The target is ribonuclease H from the Terrabacteria group.

Target sequence: MTITAAADGSALGNPGPAGWAWYVDDSRWAAGGWPRNTNNVGELTAVLELLRATVDEDDDLLILCDSQYAIKACTEWMAGWKRKGWRKADGKPVMNVEIIKELDQALQGRPVKFQWVKGHVGHEMNEAADIRARTAAEAYQARRPAPGGPGWPGKPVTTVADVAAAEPEPPATLF

Starting minibinder sequence: MSYLERVLNDPAARAEFERRIAAYEAVADGAVYEYRPDSGSPSIVEGPPEAREIRFTEDPADAVAYYDQLRKQ

Folding the sequences together gives this model.
Amino acid sequence: MTITAAADGSALGNPGPAGWAWYVDDSRWAAGGWPRNTNNVGELTAVLELLRATVDEDDDLLILCDSQYAIKACTEWMAGWKRKGWRKADGKPVMNVEIIKELDQALQGRPVKFQWVKGHVGHEMNEAADIRARTAAEAYQARRPAPGGPGWPGKPVTTVADVAAAEPEPPATLF
Amino acid sequence: MSYLERVLNDPAARAEFERRIAAYEAVADGAVYEYRPDSGSPSIVEGPPEAREIRFTEDPADAVAYYDQLRKQ
């Protein structure tokens, strides 16, 4: 069987208050955020948290995502970055390298596919993830607890403290 | 100079980058990508052939990251 989930990130300002979410249906979703991050880290974190939430499942995973960056990082660029010691041609570390390394570990041995969906054109699951990520970003902007969702059946719901695994990149190398 | 630096500093380079991204996205909706860590080359496993063959002549990762960041605003 296939688990189909949407993953999305949102930022109010880039960088700024930010959120991430994955969504399968109203009984299976999670979200979180930061006082300051980028939408790209939100996109990557949503994928990572979904992979972690479903780690014990034998099902294939199809991830709907509207981010070319997130999809290509996971499916196209990561192998080359890994072979080159996680460095760009100019010797600097790959952008967002810490969360990219976590994604590499979480993807290993998993039957995972990504489907690019054009954002804001009525893909219901992508819209559901987007709304939840944006709600989390707004909660951080307001300095209120973000709704974290019910999570995956039989797994603890991810809290704000539990999502500290990815740290914001300094803005000097990505806008 | 990096590809991103050219995209940021040269309006013609930015316009060309944006045209390539738009051309890719015009054919890529619904395309399915597979994670293959040991193959060295991921591929579109479902979708039009044009989405599989659109390529940049330079490493585009930072420019794509920058562009996706702007699109979400």

All structures and binding outcomes here are computed predictions, and none has been checked by experiment.

The first design mutates the binder's glutamine 73 to asparagine, with no predicted change in the stability of the complex. In its loop, Gln73 rests against the target's Asn14, while the shorter amide only grazes Asn14 and Ala11. That contact seems dispensable, and the starting design remains the incumbent.

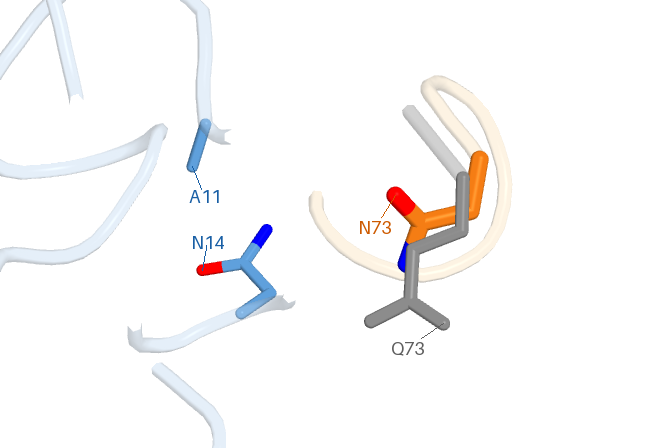
Glutamine 73 to asparagine near the target's Ala11 and Asn14, with the old side chain gray, the new one orange and target residues blue. The close-ups each come from a single predicted structure, whose polar contacts are dashed; the text follows the consensus of the predictions, so the two can differ.

Changing alanine 61 to valine, in the binder's fourth helix, also leaves predicted stability level. Both side chains sit against the target's Trp77 and Trp81, so the extra hydrophobic bulk fits but finds no new partner. Ala61 stays.

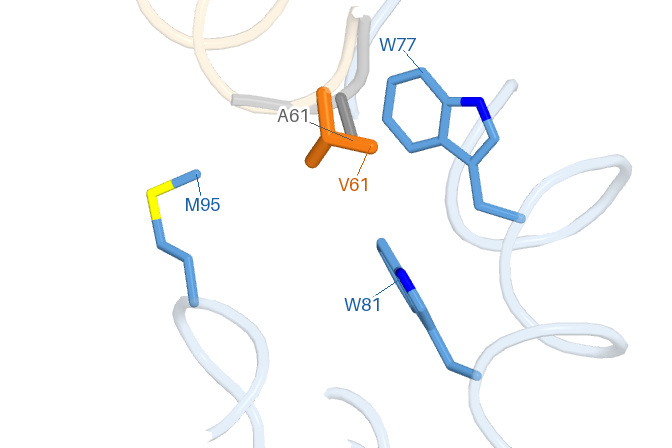
Alanine 61 to valine, with the target's Trp77, Trp81 and Met95.

Tyrosine 35 to methionine is predicted to be neutral. This loop tyrosine leans on the target's Leu107 and forms a backbone hydrogen bond with Val112. Methionine gives up the bond but touches Thr75, Leu107 and Val112, apparently an even trade. The incumbent keeps Tyr35.

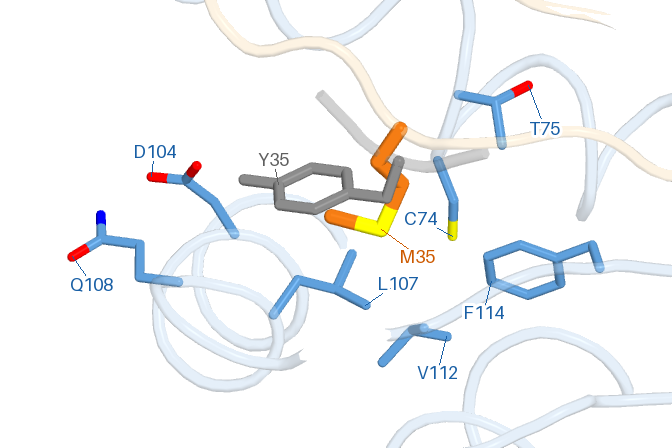
Tyrosine 35 to methionine, with target residues including Thr75, Leu107 and Val112.

In the second helix, glutamate 25 to threonine makes no predicted difference. Threonine keeps the contact with the target's Trp116 and adds a hydrogen bond to its Gln68, but the extra bond brings no evident benefit and the mutation is set aside.

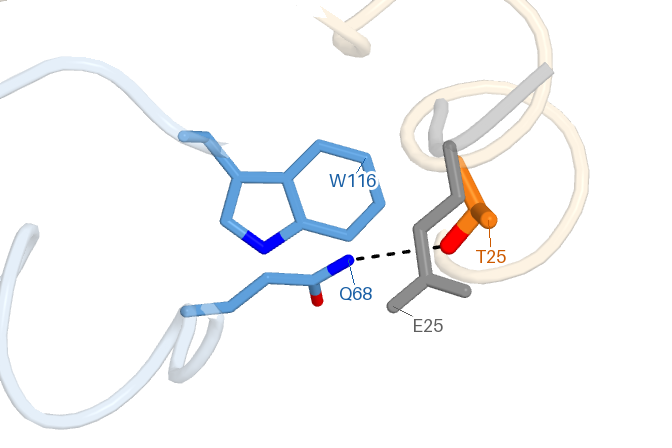
Glutamate 25 to threonine, with the target's Gln68 and Trp116.

Aspartate 68 to glutamate is predicted to stabilize the complex, and this design becomes the incumbent. From the fourth helix, the aspartate hydrogen bonds to the target's Ser67 and the backbone of Gln68 and Tyr69. Glutamate keeps the Gln68 bond and lies against Ser67 and Tyr69. The contacts show no obvious gain, though the longer side chain may reach the target's backbone more comfortably.

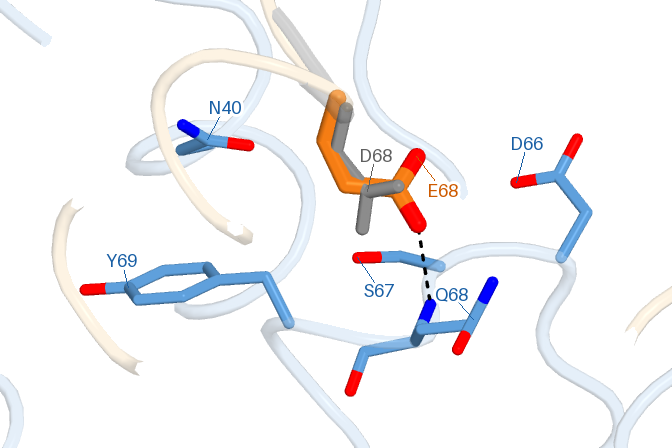
Aspartate 68 to glutamate, with target residues including Ser67, Gln68 and Tyr69.

With lysine 72 to valine, the complex is predicted to be about as stable as before. The binder's lysine forms salt bridges with the target's Asp8, Glu43 and Asp66, whereas valine keeps only a contact with Asn39. Perhaps the cost of stripping water from those charges offsets their attraction. The lysine is retained.

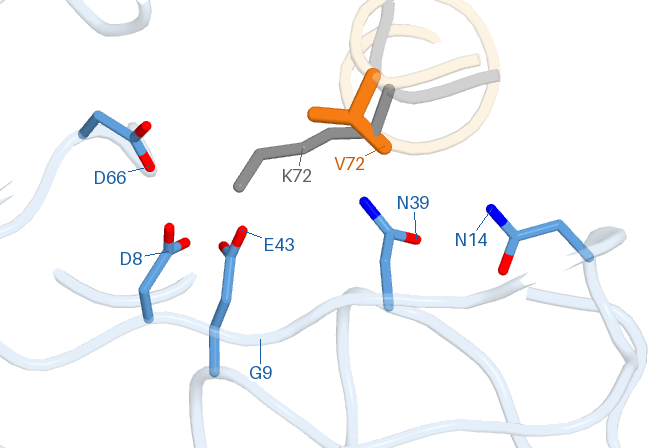
Lysine 72 to valine, with target residues including Asp8, Asn39, Glu43 and Asp66.

The next design pairs tyrosine 33 to tryptophan with alanine 65 to lysine, and is predicted to destabilize the complex severely. In the incumbent, Tyr33 on the first strand lies against the target's Ile71 and Thr75, and Ala65 in the fourth helix against Tyr69 and Met95. The mutant cannot be placed reliably on the target. Either larger side chain might crowd its site, and both are discarded.

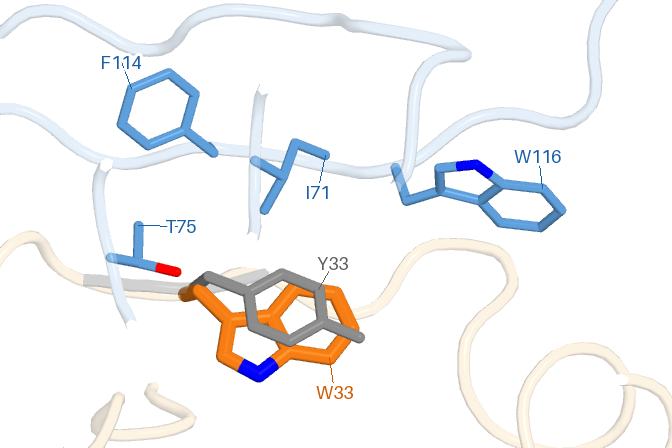
Tyrosine 33 to tryptophan, with the target's Ile71, Thr75, Phe114 and Trp116.

Aspartate 62 to tryptophan, together with alanine 65 to glutamine, leaves predicted stability unchanged. Trp62 loses the salt bridge to the target's Lys88 and finds no lasting partner, while Gln65 still touches the target's Tyr69. Position 65 can therefore hold more than alanine, at least in this pairing. Neither mutation is kept.

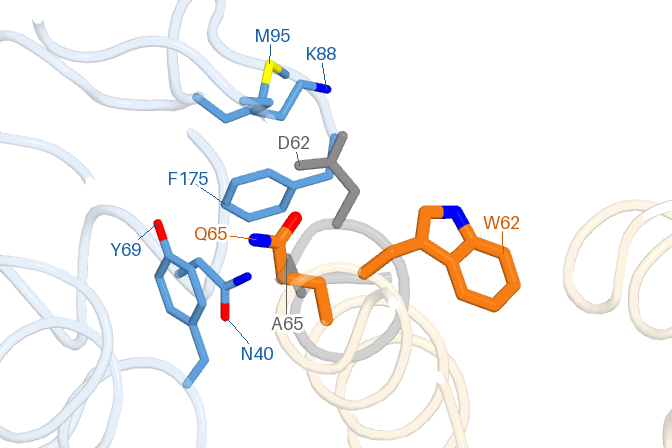
Aspartate 62 to tryptophan and alanine 65 to glutamine, with target residues including Tyr69, Lys88 and Met95.

Tyrosine 24 to asparagine is predicted neither to stabilize nor to destabilize the complex. The ring, on the second helix, contacts the target's Gln68 and Trp116, while asparagine just brushes Gln68 and Lys72. The ring appears optional in this incumbent, but it stays.

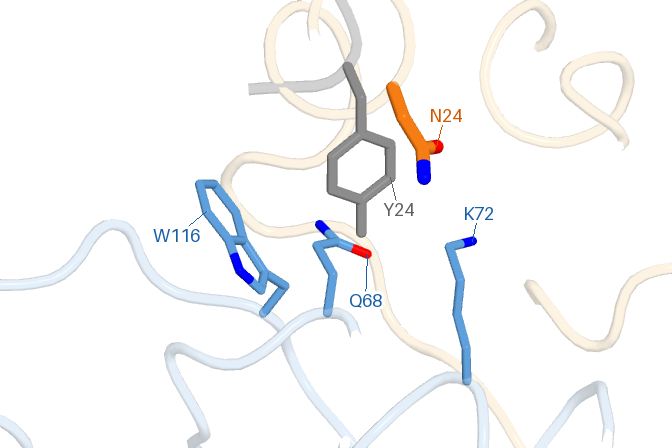
Tyrosine 24 to asparagine, with the target's Gln68, Lys72 and Trp116.

Predicted stability holds steady for valine 45 to isoleucine. Either loop residue rests on the target's Lys113, so the added carbon seems to contribute little, and Val45 remains.

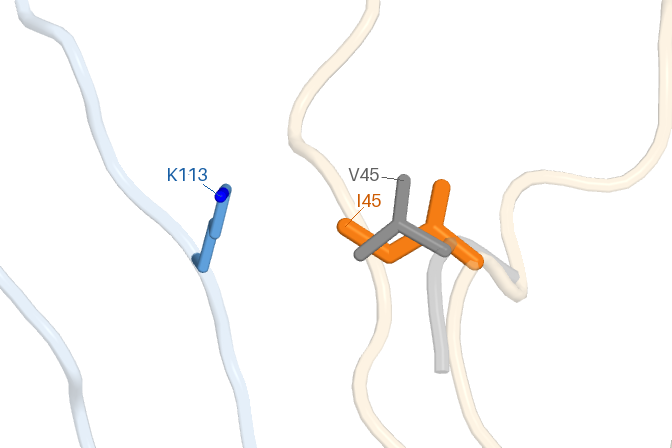
Valine 45 to isoleucine, with the target's Lys113.

Combining alanine 31 to serine with glutamate 68 to leucine is predicted to destabilize the complex. Ser31 preserves the first strand's backbone bond to the target's Trp116. Leu68 touches the target's Tyr69 but cannot accept the hydrogen bond that glutamate takes from the Gln68 backbone. That loss is the likelier cause, although the mutations are not tested separately. The incumbent stands.

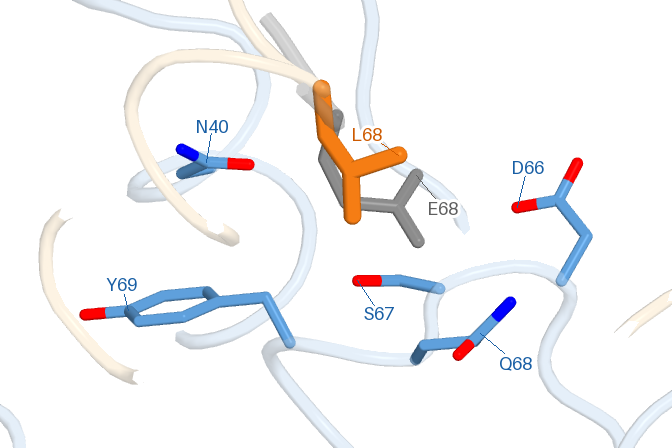
Glutamate 68 to leucine, with target residues including Ser67, Gln68 and Tyr69.

Aspartate 38 to asparagine plus valine 64 to tyrosine is predicted to stabilize the complex, and both mutations enter the incumbent. Loop position 38 goes from skimming the target's Ala79 to having no consistent contact. In the fourth helix, Tyr64 keeps valine's contacts with the target's Gln68, Tyr69 and Trp77 and extends to Lys72. The ring's wider coverage is a plausible explanation, though removing the charge at 38 could also contribute.

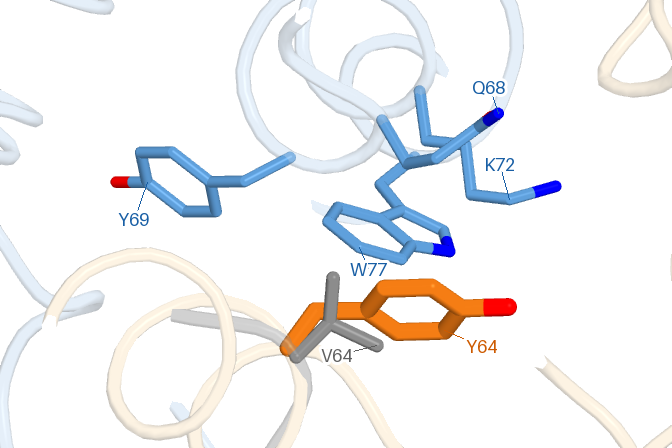
Valine 64 to tyrosine, with the target's Gln68, Tyr69, Lys72 and Trp77.

A design with glutamate 53 to arginine and glutamine 73 to leucine is predicted to destabilize the complex sharply. In the third helix, Arg53 turns a like-charge encounter with the target's Glu76 into a salt bridge, while position 73 has no persistent contact before or after. These local changes do not explain the result, though the binder's Asp29 and Gly30 lose hydrogen bonds to the target's His123 and Gln115. The pair is dropped.

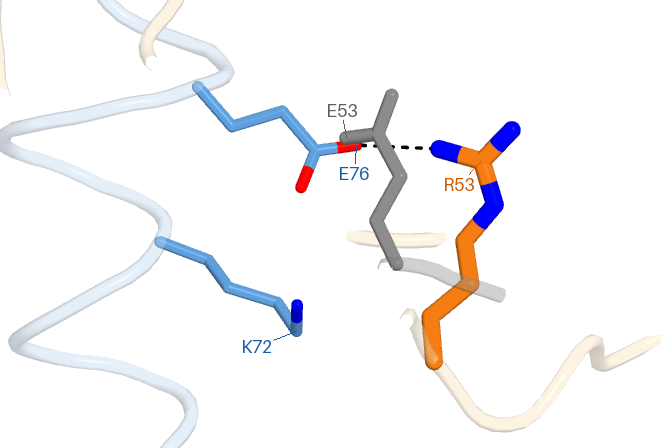
Glutamate 53 to arginine, with the target's Lys72 and Glu76.

Proline 60 to glutamate is predicted to stabilize the complex greatly, giving a new incumbent. Pro60 touches the target's Trp77, yet Glu60 makes no regular contact, so the benefit is probably indirect. Replacing a rigid proline early in the fourth helix may let the binder settle differently. Consistent with that, the binder's Tyr24 gains hydrogen bonds to the target's Gln68 and Lys72.

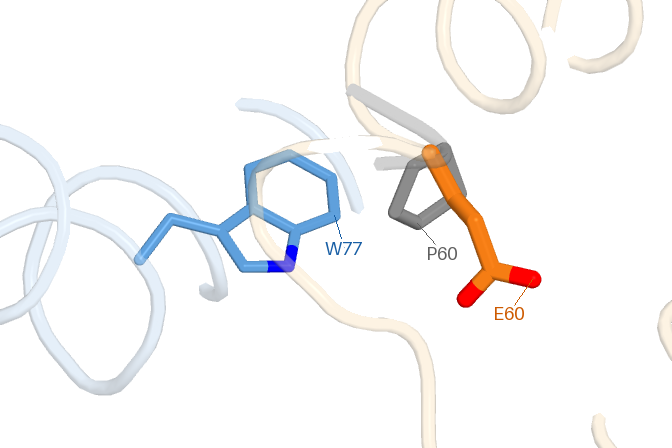
Proline 60 to glutamate, with the target's Trp77.

For glutamate 34 to phenylalanine with phenylalanine 56 to lysine, the prediction is a large destabilization. Glu34, on the first strand, lies against the target's Lys113, whereas Phe34 only grazes that area. Lys56 loses the loop's backbone bond to the target's Trp77. The binder shifts on the target and Tyr24 loses its hydrogen bonds. Either mutation could be responsible, and neither is kept.

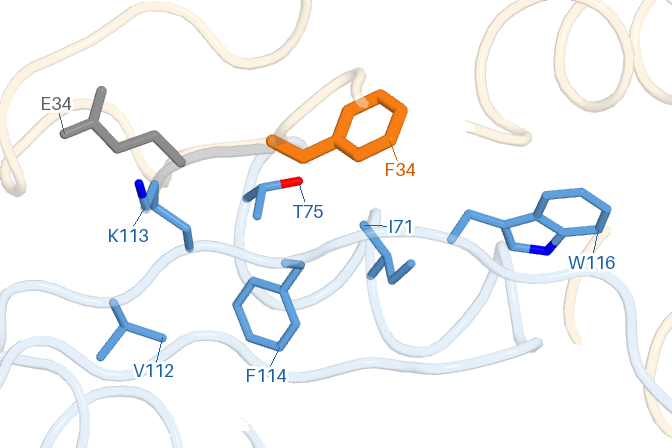
Glutamate 34 to phenylalanine, with target residues including Thr75, Val112, Lys113 and Phe114.

Glutamate 58 to methionine has no appreciable predicted effect. At the start of the fourth helix, both side chains lie along the target's Trp77, Gly80 and Trp81. Methionine swaps the salt bridge with Lys84 for simple contact, suggesting that covering this patch matters more than charge. Glu58 stays.

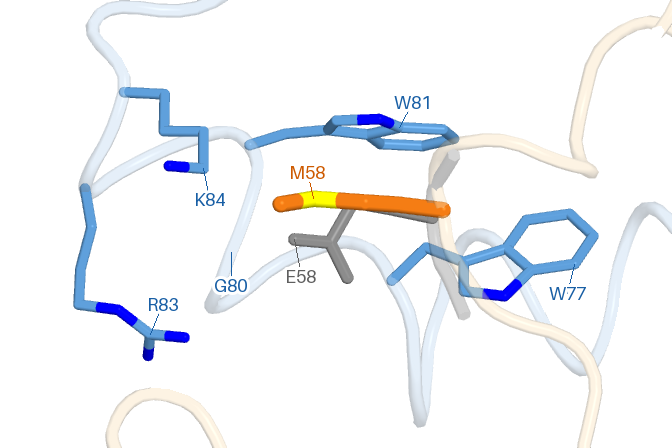
Glutamate 58 to methionine, with target residues including Trp77, Gly80, Trp81 and Lys84.

Tyrosine 33 to lysine is predicted to destabilize the complex and is rejected. The tyrosine covers the target's Ile71, Thr75 and Phe114 and hydrogen bonds to its Gln68. Lysine keeps the Thr75 contact and the backbone bond to Phe114, and gains a salt bridge to Glu76, but sits near the target's like-charged Lys72. The new ion pair seems a poor substitute for a ring on this largely nonpolar patch.

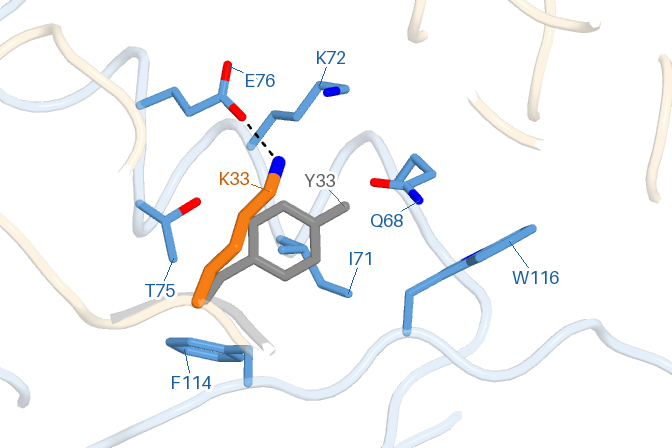
Tyrosine 33 to lysine, with target residues including Ile71, Lys72, Thr75, Glu76 and Phe114.

Serine 43 to asparagine, alongside tyrosine 64 to glutamine, is predicted to destabilize the complex. The loop serine hydrogen bonds to the target's Thr75 and Glu76, while asparagine bonds only to the Thr75 backbone. Gln64 touches the target's Tyr69 and Trp77 but loses the ring's contacts with Gln68 and Lys72. Both losses may matter, and the incumbent is unchanged.

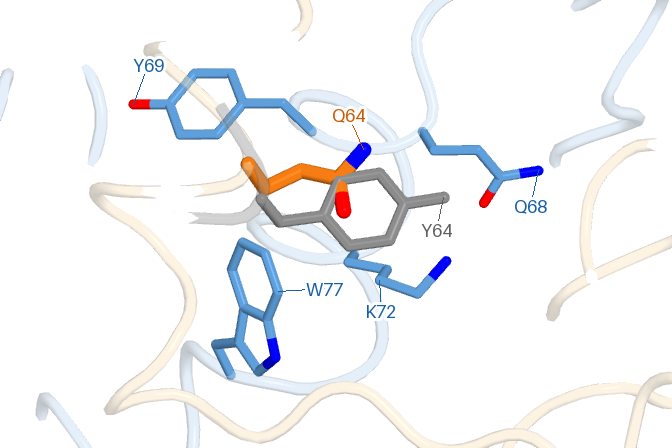
Tyrosine 64 to glutamine, with the target's Gln68, Tyr69, Lys72 and Trp77.

The best design overall carries aspartate 38 to asparagine, proline 60 to glutamate, valine 64 to tyrosine and aspartate 68 to glutamate. It is predicted to form a far more stable complex than the starting design, with a confidently modelled interface.

Final sequence: MSYLERVLNDPAARAEFERRIAAYEAVADGAVYEYRPNSGSPSIVEGPPEAREIRFTEDEADAYAYYEQLRKQ

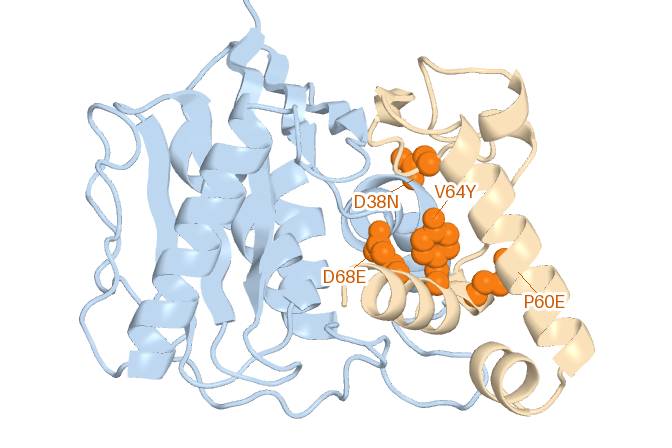
The final complex, with the target pale blue, the binder pale orange and side chains that differ from the start as orange spheres.

The predictions favor a binder that grips this target with a strand and a helix. The strand, around binder positions 30 to 34, pairs its backbone with the target's Phe114 and Trp116. Tyrosine is the preferred side chain among those tried at 33, where it covers the target's Ile71, Thr75 and Phe114.

On the helix, the predictions favor glutamate over proline at binder position 60, and glutamate at 68 to hydrogen bond around the target's Ser67 to Tyr69. They also point to tyrosine at 64, spanning the target's Gln68, Lys72 and Trp77, although that evidence comes from paired mutations. Binder positions 58 and 61 cover the target's Trp77 and Trp81 and tolerate some variation, as do 24, 25, 35, 45 and 72 elsewhere.

The predictions argue against lysine at 33 and, less certainly, leucine at 68, enlarging 33 and 65 together, or replacing Glu34 and Phe56 together. They give little reason to chase salt bridges: designs that remove them at 58, 62 or 72 hold level, while those that add them to the target's Glu76 are predicted to be less stable.